# Mutations in a nanobody against a ribosomal subunit interface protein

A leucine on one strand of the target meets the starting nanobody in two ways: binder rings rest against it, and its backbone pairs with that of CDR3. The target is the ribosomal subunit interface protein from Chitinophagaceae, or possibly one domain of it.

Target sequence: MNINIQSLDFTASTELNEFVNEKVSRLGRYLDNIISYDITLKLEKSATRENKIADIRLVIPGNDLLASAQADSFEKATAEAVEALERQIEKLKSKSAY

Starting nanobody: QLQLQESGPGLVKPSETLSLTCTVSGGSSNLSVYAWGWIRQPPGKGLEWIGHIFGGIRTSYEPSLENRVTISVDTSKNQFSLKLSSVTAADTAVYYCARMIGRGVVDHRGQGTLVTVSS

A model of the two together, with the target as the first chain:
């Protein structure tokens, strides 16, 4: 499992990094061929409180799965992006013969 | 409701650069979030993924087109663009801009615009 977390223009706390790591690692329950988890945490230059963005890329053989979310905290944005990836994984698995 | 609209010249001369713009509006239209990209359908063929930009920064292109393709974002106009250089007749296709959830996997797309490469 190769989890890469990048924080743009800020320093993520140990607690935030641990939260993100734990949340994204759960995706391994649904797919056993994930090569890496590439997460980017960034701040939107915006007047709104919902300026935290989490971009998550799952690298799998021959394809990538992509999700992004924007929220008023990085934890919420990460959780929303993970939920979007879970839905994409469900669609992928329902099209394949098991 | 998310809307994508392609615009640009419908006719391009061989060896020149094909240039298209996608204007994005409605909900979830922030170009610094999600993946935004281009697919095309040549006459009598299936859909082909050209490339996308993820999170406004990370570009990925079809390997066979990589040397000729550029995708960029203009956040001030909420537009993203395709430039495909050195075109030939093989680049004649209907071009679609799209929001993507994977390589070549589209959840929303425009109506498409035909680009013909001809003398």
């Amino acid at each position: 499992m190769n989890i890469n977390i990048q924080s743009l223009d800020f320093t993520a706390s140990t607690e935030l990094n641990e939260f993100v790591n734990e949340k994204v690692s759960r995706l391994g329950r649904y797919l056993d061929n994930i090569i890496s988890y590439d997460i980017t945490l960034k701040l939107e230059k915006s007047a709104t409180r919902e300026n935290k963005i989490a971009d998550i890329r799952l690298v799998i053989p021959g394809n990538d799965l992509l999700a992004s979310a924007q929220a008023d905290s990085f934890e919420k944005a990460t959780a929303e992006a993970v939920e979007a990836l879970e839905r994409q994984i469900e669609k992928l698995k329902s099209k394949s013969a098991y | 409701q998310l809307q994508l609209q392609e615009s640009g010249p419908g006719l391009v001369k061989p060896s020149e650069t094909l240039s298209l713009t996608c204007t994005v509006s409605g909900g979830s239209s922030n170009l610094s979030v999600y993946a935004w990209g281009w697919i095309r359908q040549p006459p009598g063929k299936g859909l082909e993924w050209i490339g996308h930009i993820f999170g406004g920064i990370r570009t990925s292109y079809e390997p066979s087109l990589e040397n000729r393709v550029t995708i960029s974002v203009d956040t001030s106009k909420n537009q993203f663009s395709l430039k495909l250089s050195s075109v030939t007749a093989a680049d004649t296709a209907v071009y679609y801009c799209a929001r993507m959830i994977g390589r070549g996997v589209v959840d929303h797309r425009g109506q498409g615009t035909l680009v013909t490469v001809s003398s």

That leucine is target L66. Numbering runs sequentially along each chain and follows no antibody scheme. All structures and outcomes here are computed predictions, and real binding may differ. Each variant is made from the best design so far, called the reference, and compared with it.

## I57R

Binder I57, in CDR2, only grazes target L8. What happens when it becomes arginine?

The variant is a better predicted binder and becomes the reference. The arginine lies against target L8 and hydrogen-bonds to Q6 and T40. Its length and polar tip probably reach partners that isoleucine cannot use.

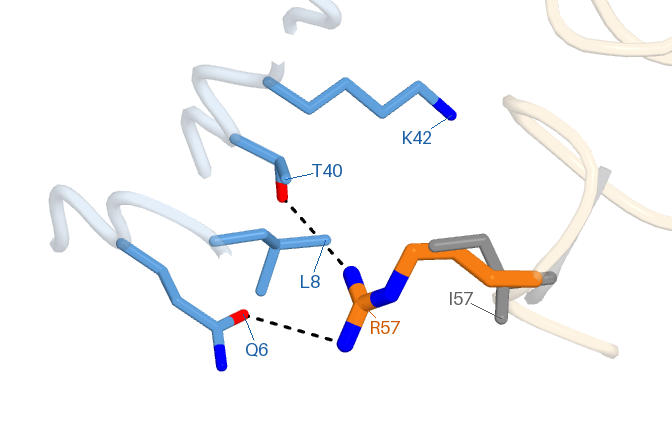
I57R, with the old side chain in gray, the new one in orange and target Q6, L8, T40 and K42 in blue. Only one of the repeated predictions is pictured each time, with dashes for its possible hydrogen bonds; the discussion ignores those that don't recur across predictions.

## N30Y

In CDR1, N30 hydrogen-bonds to target Q70. How does tyrosine fare in its place?

It brings a large predicted loss. The nanobody has no reliable modelled placement, so the cause is uncertain, but the ring may be too bulky for a contact made by a short amide.

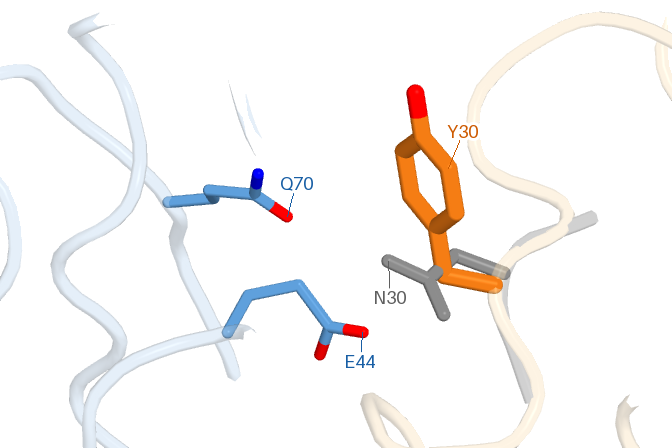
N30Y beside target E44 and Q70.

## R57Y

Binder R57 hydrogen-bonds to target Q6 and T40 and rests on L8. What does tyrosine do here?

This is a poorer predicted binder. Tyrosine bonds to the same two residues and packs against all three, but binder N30 loses its bond to target Q70, and binder V33 its contact with target S68. Fitting the rigid ring may shift CDR1.

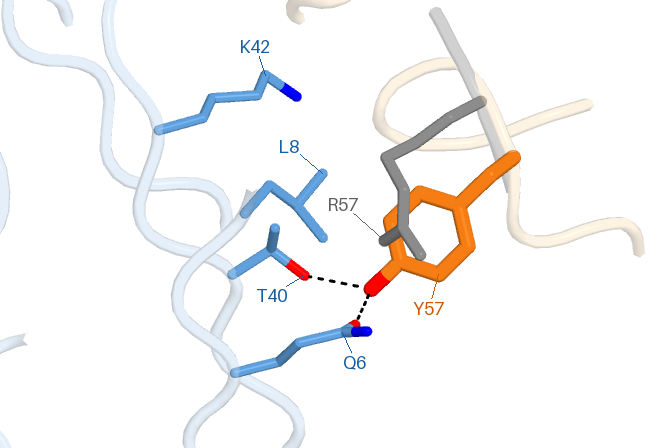
R57Y among target Q6, L8, T40 and K42.

## G55N

G55, in CDR2, makes a backbone hydrogen bond with target K42. What follows from giving it an asparagine side chain?

A large predicted loss follows, and the complex cannot be modelled with confidence. The loop may need glycine's small size or its unusual backbone angles.

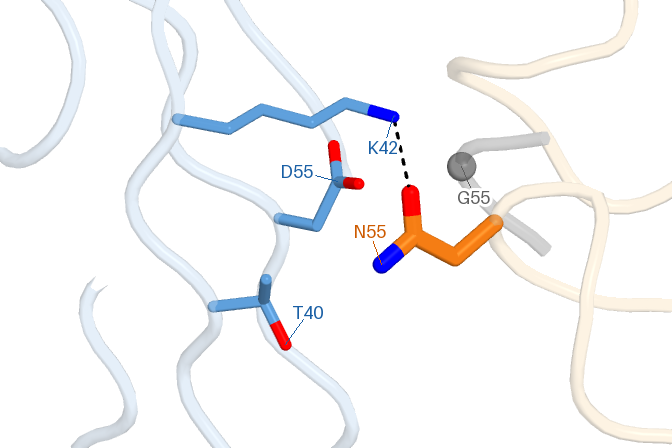
G55N near target T40, K42 and D55.

## V33Y

V33, in CDR1, sits against target I53 and S68. How does tyrosine compare?

The variant is a far poorer predicted binder, with no dependable pose. A space that holds valine is probably too tight for an aromatic ring.

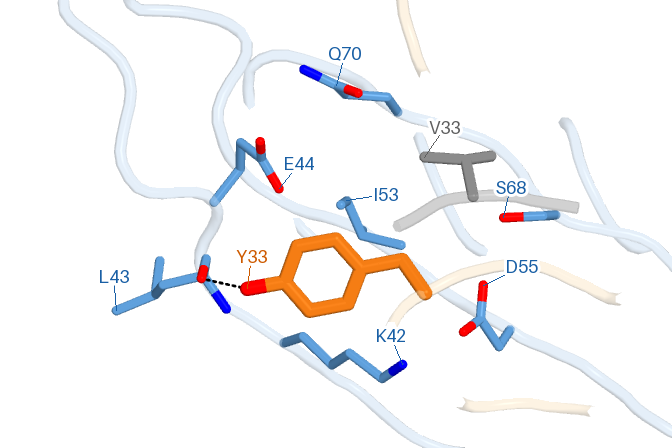
V33Y with nearby target residues, including I53, D55 and S68.

## F54H

F54, in CDR2, lies across target D55, I56, R57, L66 and A67. What is the effect of exchanging its ring for histidine's?

The predicted loss is large, and no convincing arrangement of the pair emerges. Smaller and more polar, histidine likely covers this patch of two strands less well than phenylalanine.

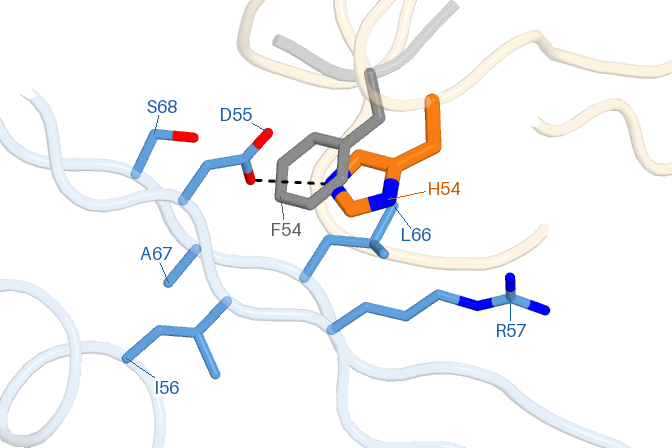
F54H over target D55, I56, R57, L66, A67 and S68.

## R57N

Binder R57 reaches target Q6, T40 and L8. How does a shorter polar residue, asparagine, perform?

It makes a poorer predicted binder, whose placement is too uncertain to read contacts from. Asparagine may lack the reach. Taken with isoleucine and tyrosine, this suggests that length, flexibility and a polar tip matter together.

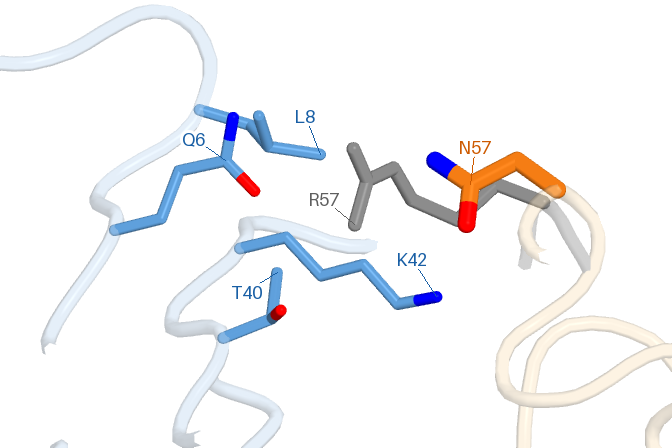
R57N beside target Q6, L8, T40 and K42.

## V33T

Binder V33 contacts target I53 and S68. What happens when threonine puts a hydroxyl in place of one methyl group?

The result is a large predicted gain, and this variant, carrying I57R+V33T, becomes the reference. T33 stays against target I53 and hydrogen-bonds to D55 and S68. Elsewhere, binder Y34 gains packing with target S68, while binder F54 loses touch with target A67. Threonine probably succeeds because it keeps valine's shape, as tyrosine cannot, while satisfying the polar groups next to it.

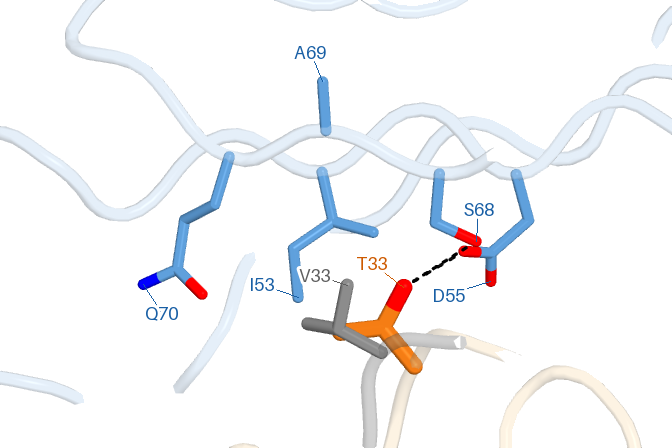
V33T among target I53, D55, S68, A69 and Q70.

## V105D

V105, in CDR3, makes only glancing contact with target N63. What does a negatively charged aspartate change?

The variant is a better predicted binder, so V105D joins the reference. D105 has no consistent partner on the target, and the contacts do not explain the gain. An effect on the loop's shape or solvation is one possibility.

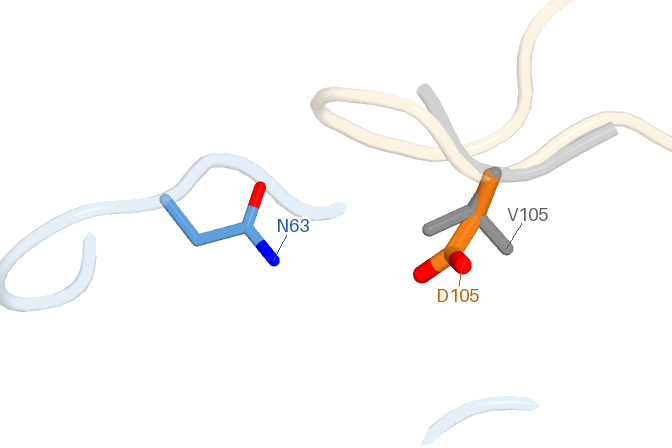
V105D near target N63.

## H52W

H52, in CDR2, leans on target L66. How does the larger ring system of tryptophan fare?

Tryptophan gives a far poorer predicted binder that cannot be placed reliably. Although it often packs well with leucine, here it probably lacks room.

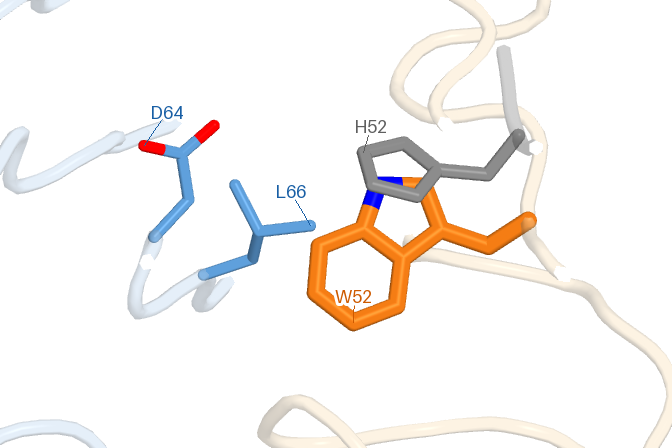
H52W beside target D64 and L66.

## R103N

In the reference, R103 of CDR3 rests against target N63 and shares a backbone hydrogen bond with it. What comes of changing it to asparagine?

The change is a predicted loss. N103 keeps both interactions, so these do not account for the result. The missing positive charge may matter, since target D64 is close enough to form a salt bridge with binder R103 in the starting design.

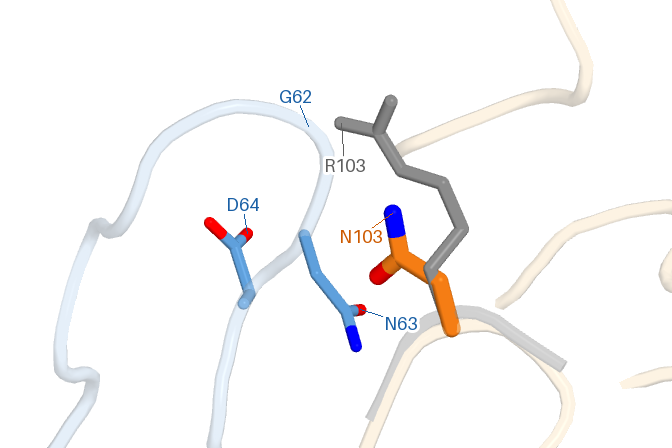
R103N with target G62, N63 and D64.

## G102V

G102, in CDR3, lightly brushes target N63, D64 and L66. What does valine do in this spot?

It causes a large predicted loss and leaves the pose unresolved. Neighbouring binder I101 pairs its backbone with target L66, and a side chain at 102 may disturb that close approach.

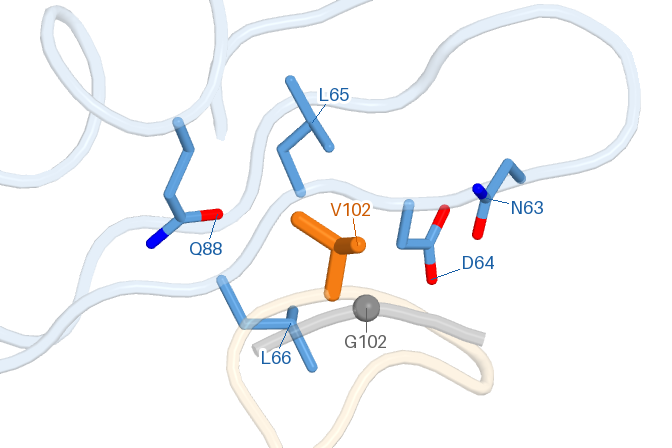
G102V laid onto the reference's pose, with target N63, D64, L65, L66 and Q88.

## M100Y

M100, also in CDR3, has marginal contact with target L66. How does the design respond to tyrosine?

It becomes a far poorer predicted binder, without a trustworthy model of the complex. Flexible methionine may fit a space, or support a loop shape, that a rigid ring does not.

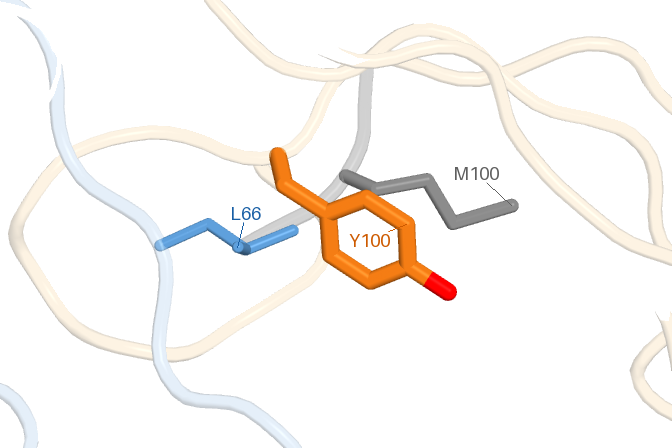
M100Y laid onto the reference's pose, next to target L66.

## G102L

Binder G102 skims target N63, D64 and L66. What about leucine, which branches farther from the backbone than valine?

Leucine also brings a large predicted loss, with no clear binding geometry. That two differently branched residues fare alike suggests a need for glycine's compactness or backbone freedom.

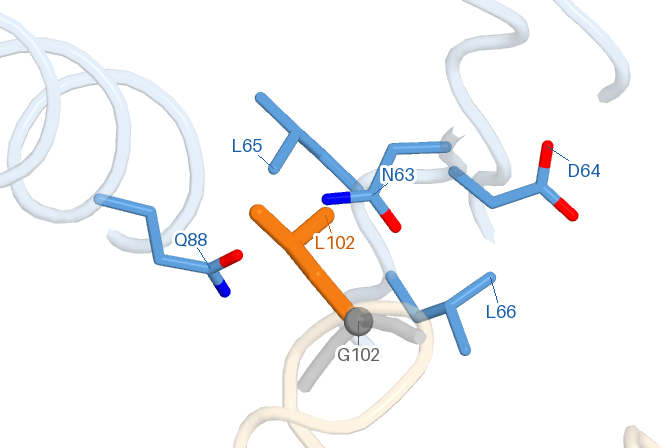
G102L overlaid on the reference's pose, with target N63, D64, L65, L66 and Q88.

## H52E

Binder H52 lies against target L66. What happens with glutamate there?

This variant is a far poorer predicted binder, and its position on the target is uncertain. A carboxylate is a poor partner for leucine and may be repelled by target D64. Together with H52W, the result points to a preference for a modest ring.

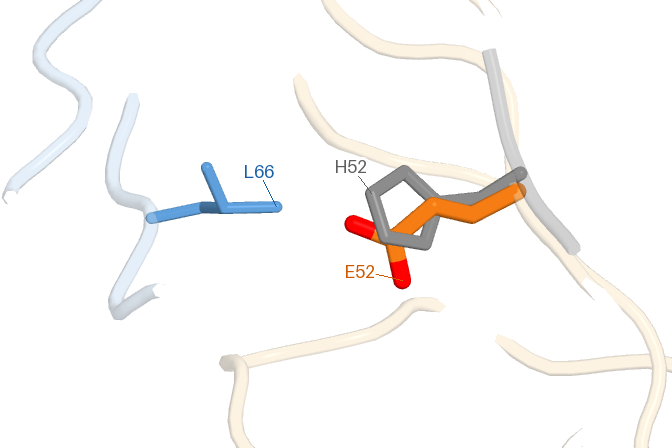
H52E next to target L66.

## G55Q

Binder G55 shares a backbone hydrogen bond with target K42. How does glutamine, longer and more flexible than asparagine, compare with glycine?

The predicted loss is again large, and no pose is well supported. Neither amide suits the position, probably because the loop has little room for a side chain or needs a glycine conformation.

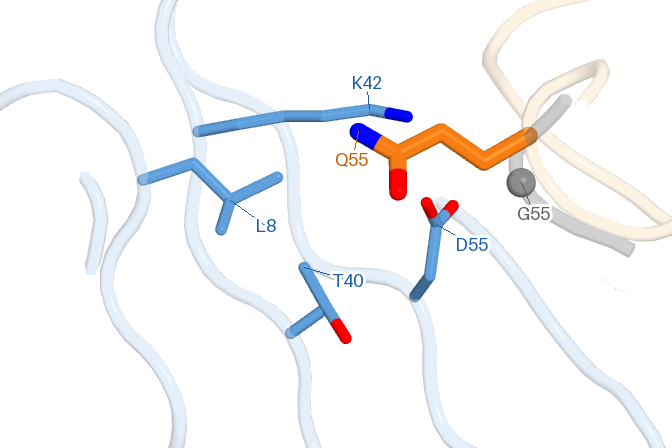
G55Q laid onto the reference's pose, with target L8, T40, K42 and D55.

## V33T+I57R+V105D

The best design overall carries these three mutations. It is a far better predicted binder than the start, and its interface is modelled with moderate confidence.

Final nanobody: QLQLQESGPGLVKPSETLSLTCTVSGGSSNLSTYAWGWIRQPPGKGLEWIGHIFGGRRTSYEPSLENRVTISVDTSKNQFSLKLSSVTAADTAVYYCARMIGRGDVDHRGQGTLVTVSS

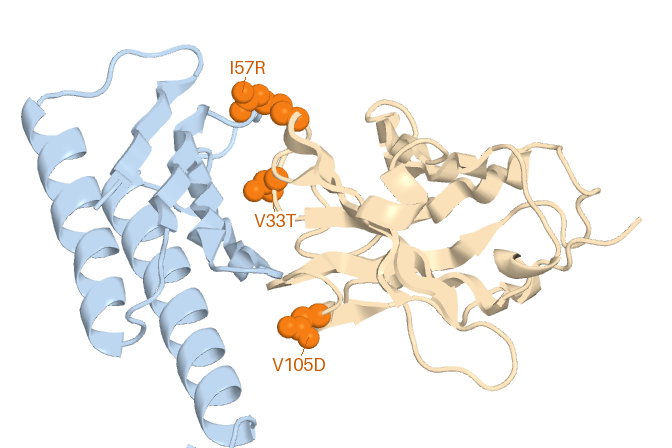
The final complex, with the target in pale blue, the binder in pale orange and the side chains of V33T+I57R+V105D as orange spheres.

## What does this target want from a binder?

The predictions favor a close fit against the target's strands. Binder H52 and F54 cover target L66, and F54 extends over target D55, I56 and R57, so a modest ring suits position 52 and a nonpolar one suits 54. Backbone hydrogen bonds link binder I101 to target L66, binder Y34 to target S68, and binder S32 and G55 to target K42.

Around this core, the predictions favor polar side chains of suitable length. Binder position 33 does best with threonine, which packs with target I53 while bonding to D55 and S68. Position 30 prefers asparagine to tyrosine, near target E44 and Q70. Arginine is preferred at binder 57 and 103, although in the final model the former keeps only its packing with target L8. At binder 105, aspartate is favored over valine despite having no steady contact.

The predictions argue against bulky aromatics at binder 30, 33, 52 and 100, an acid at 52, histidine at 54, and replacing the glycines at 55 and 102. Light contact with the target, as at binder M100 and G102, does not mean there is room for a larger residue.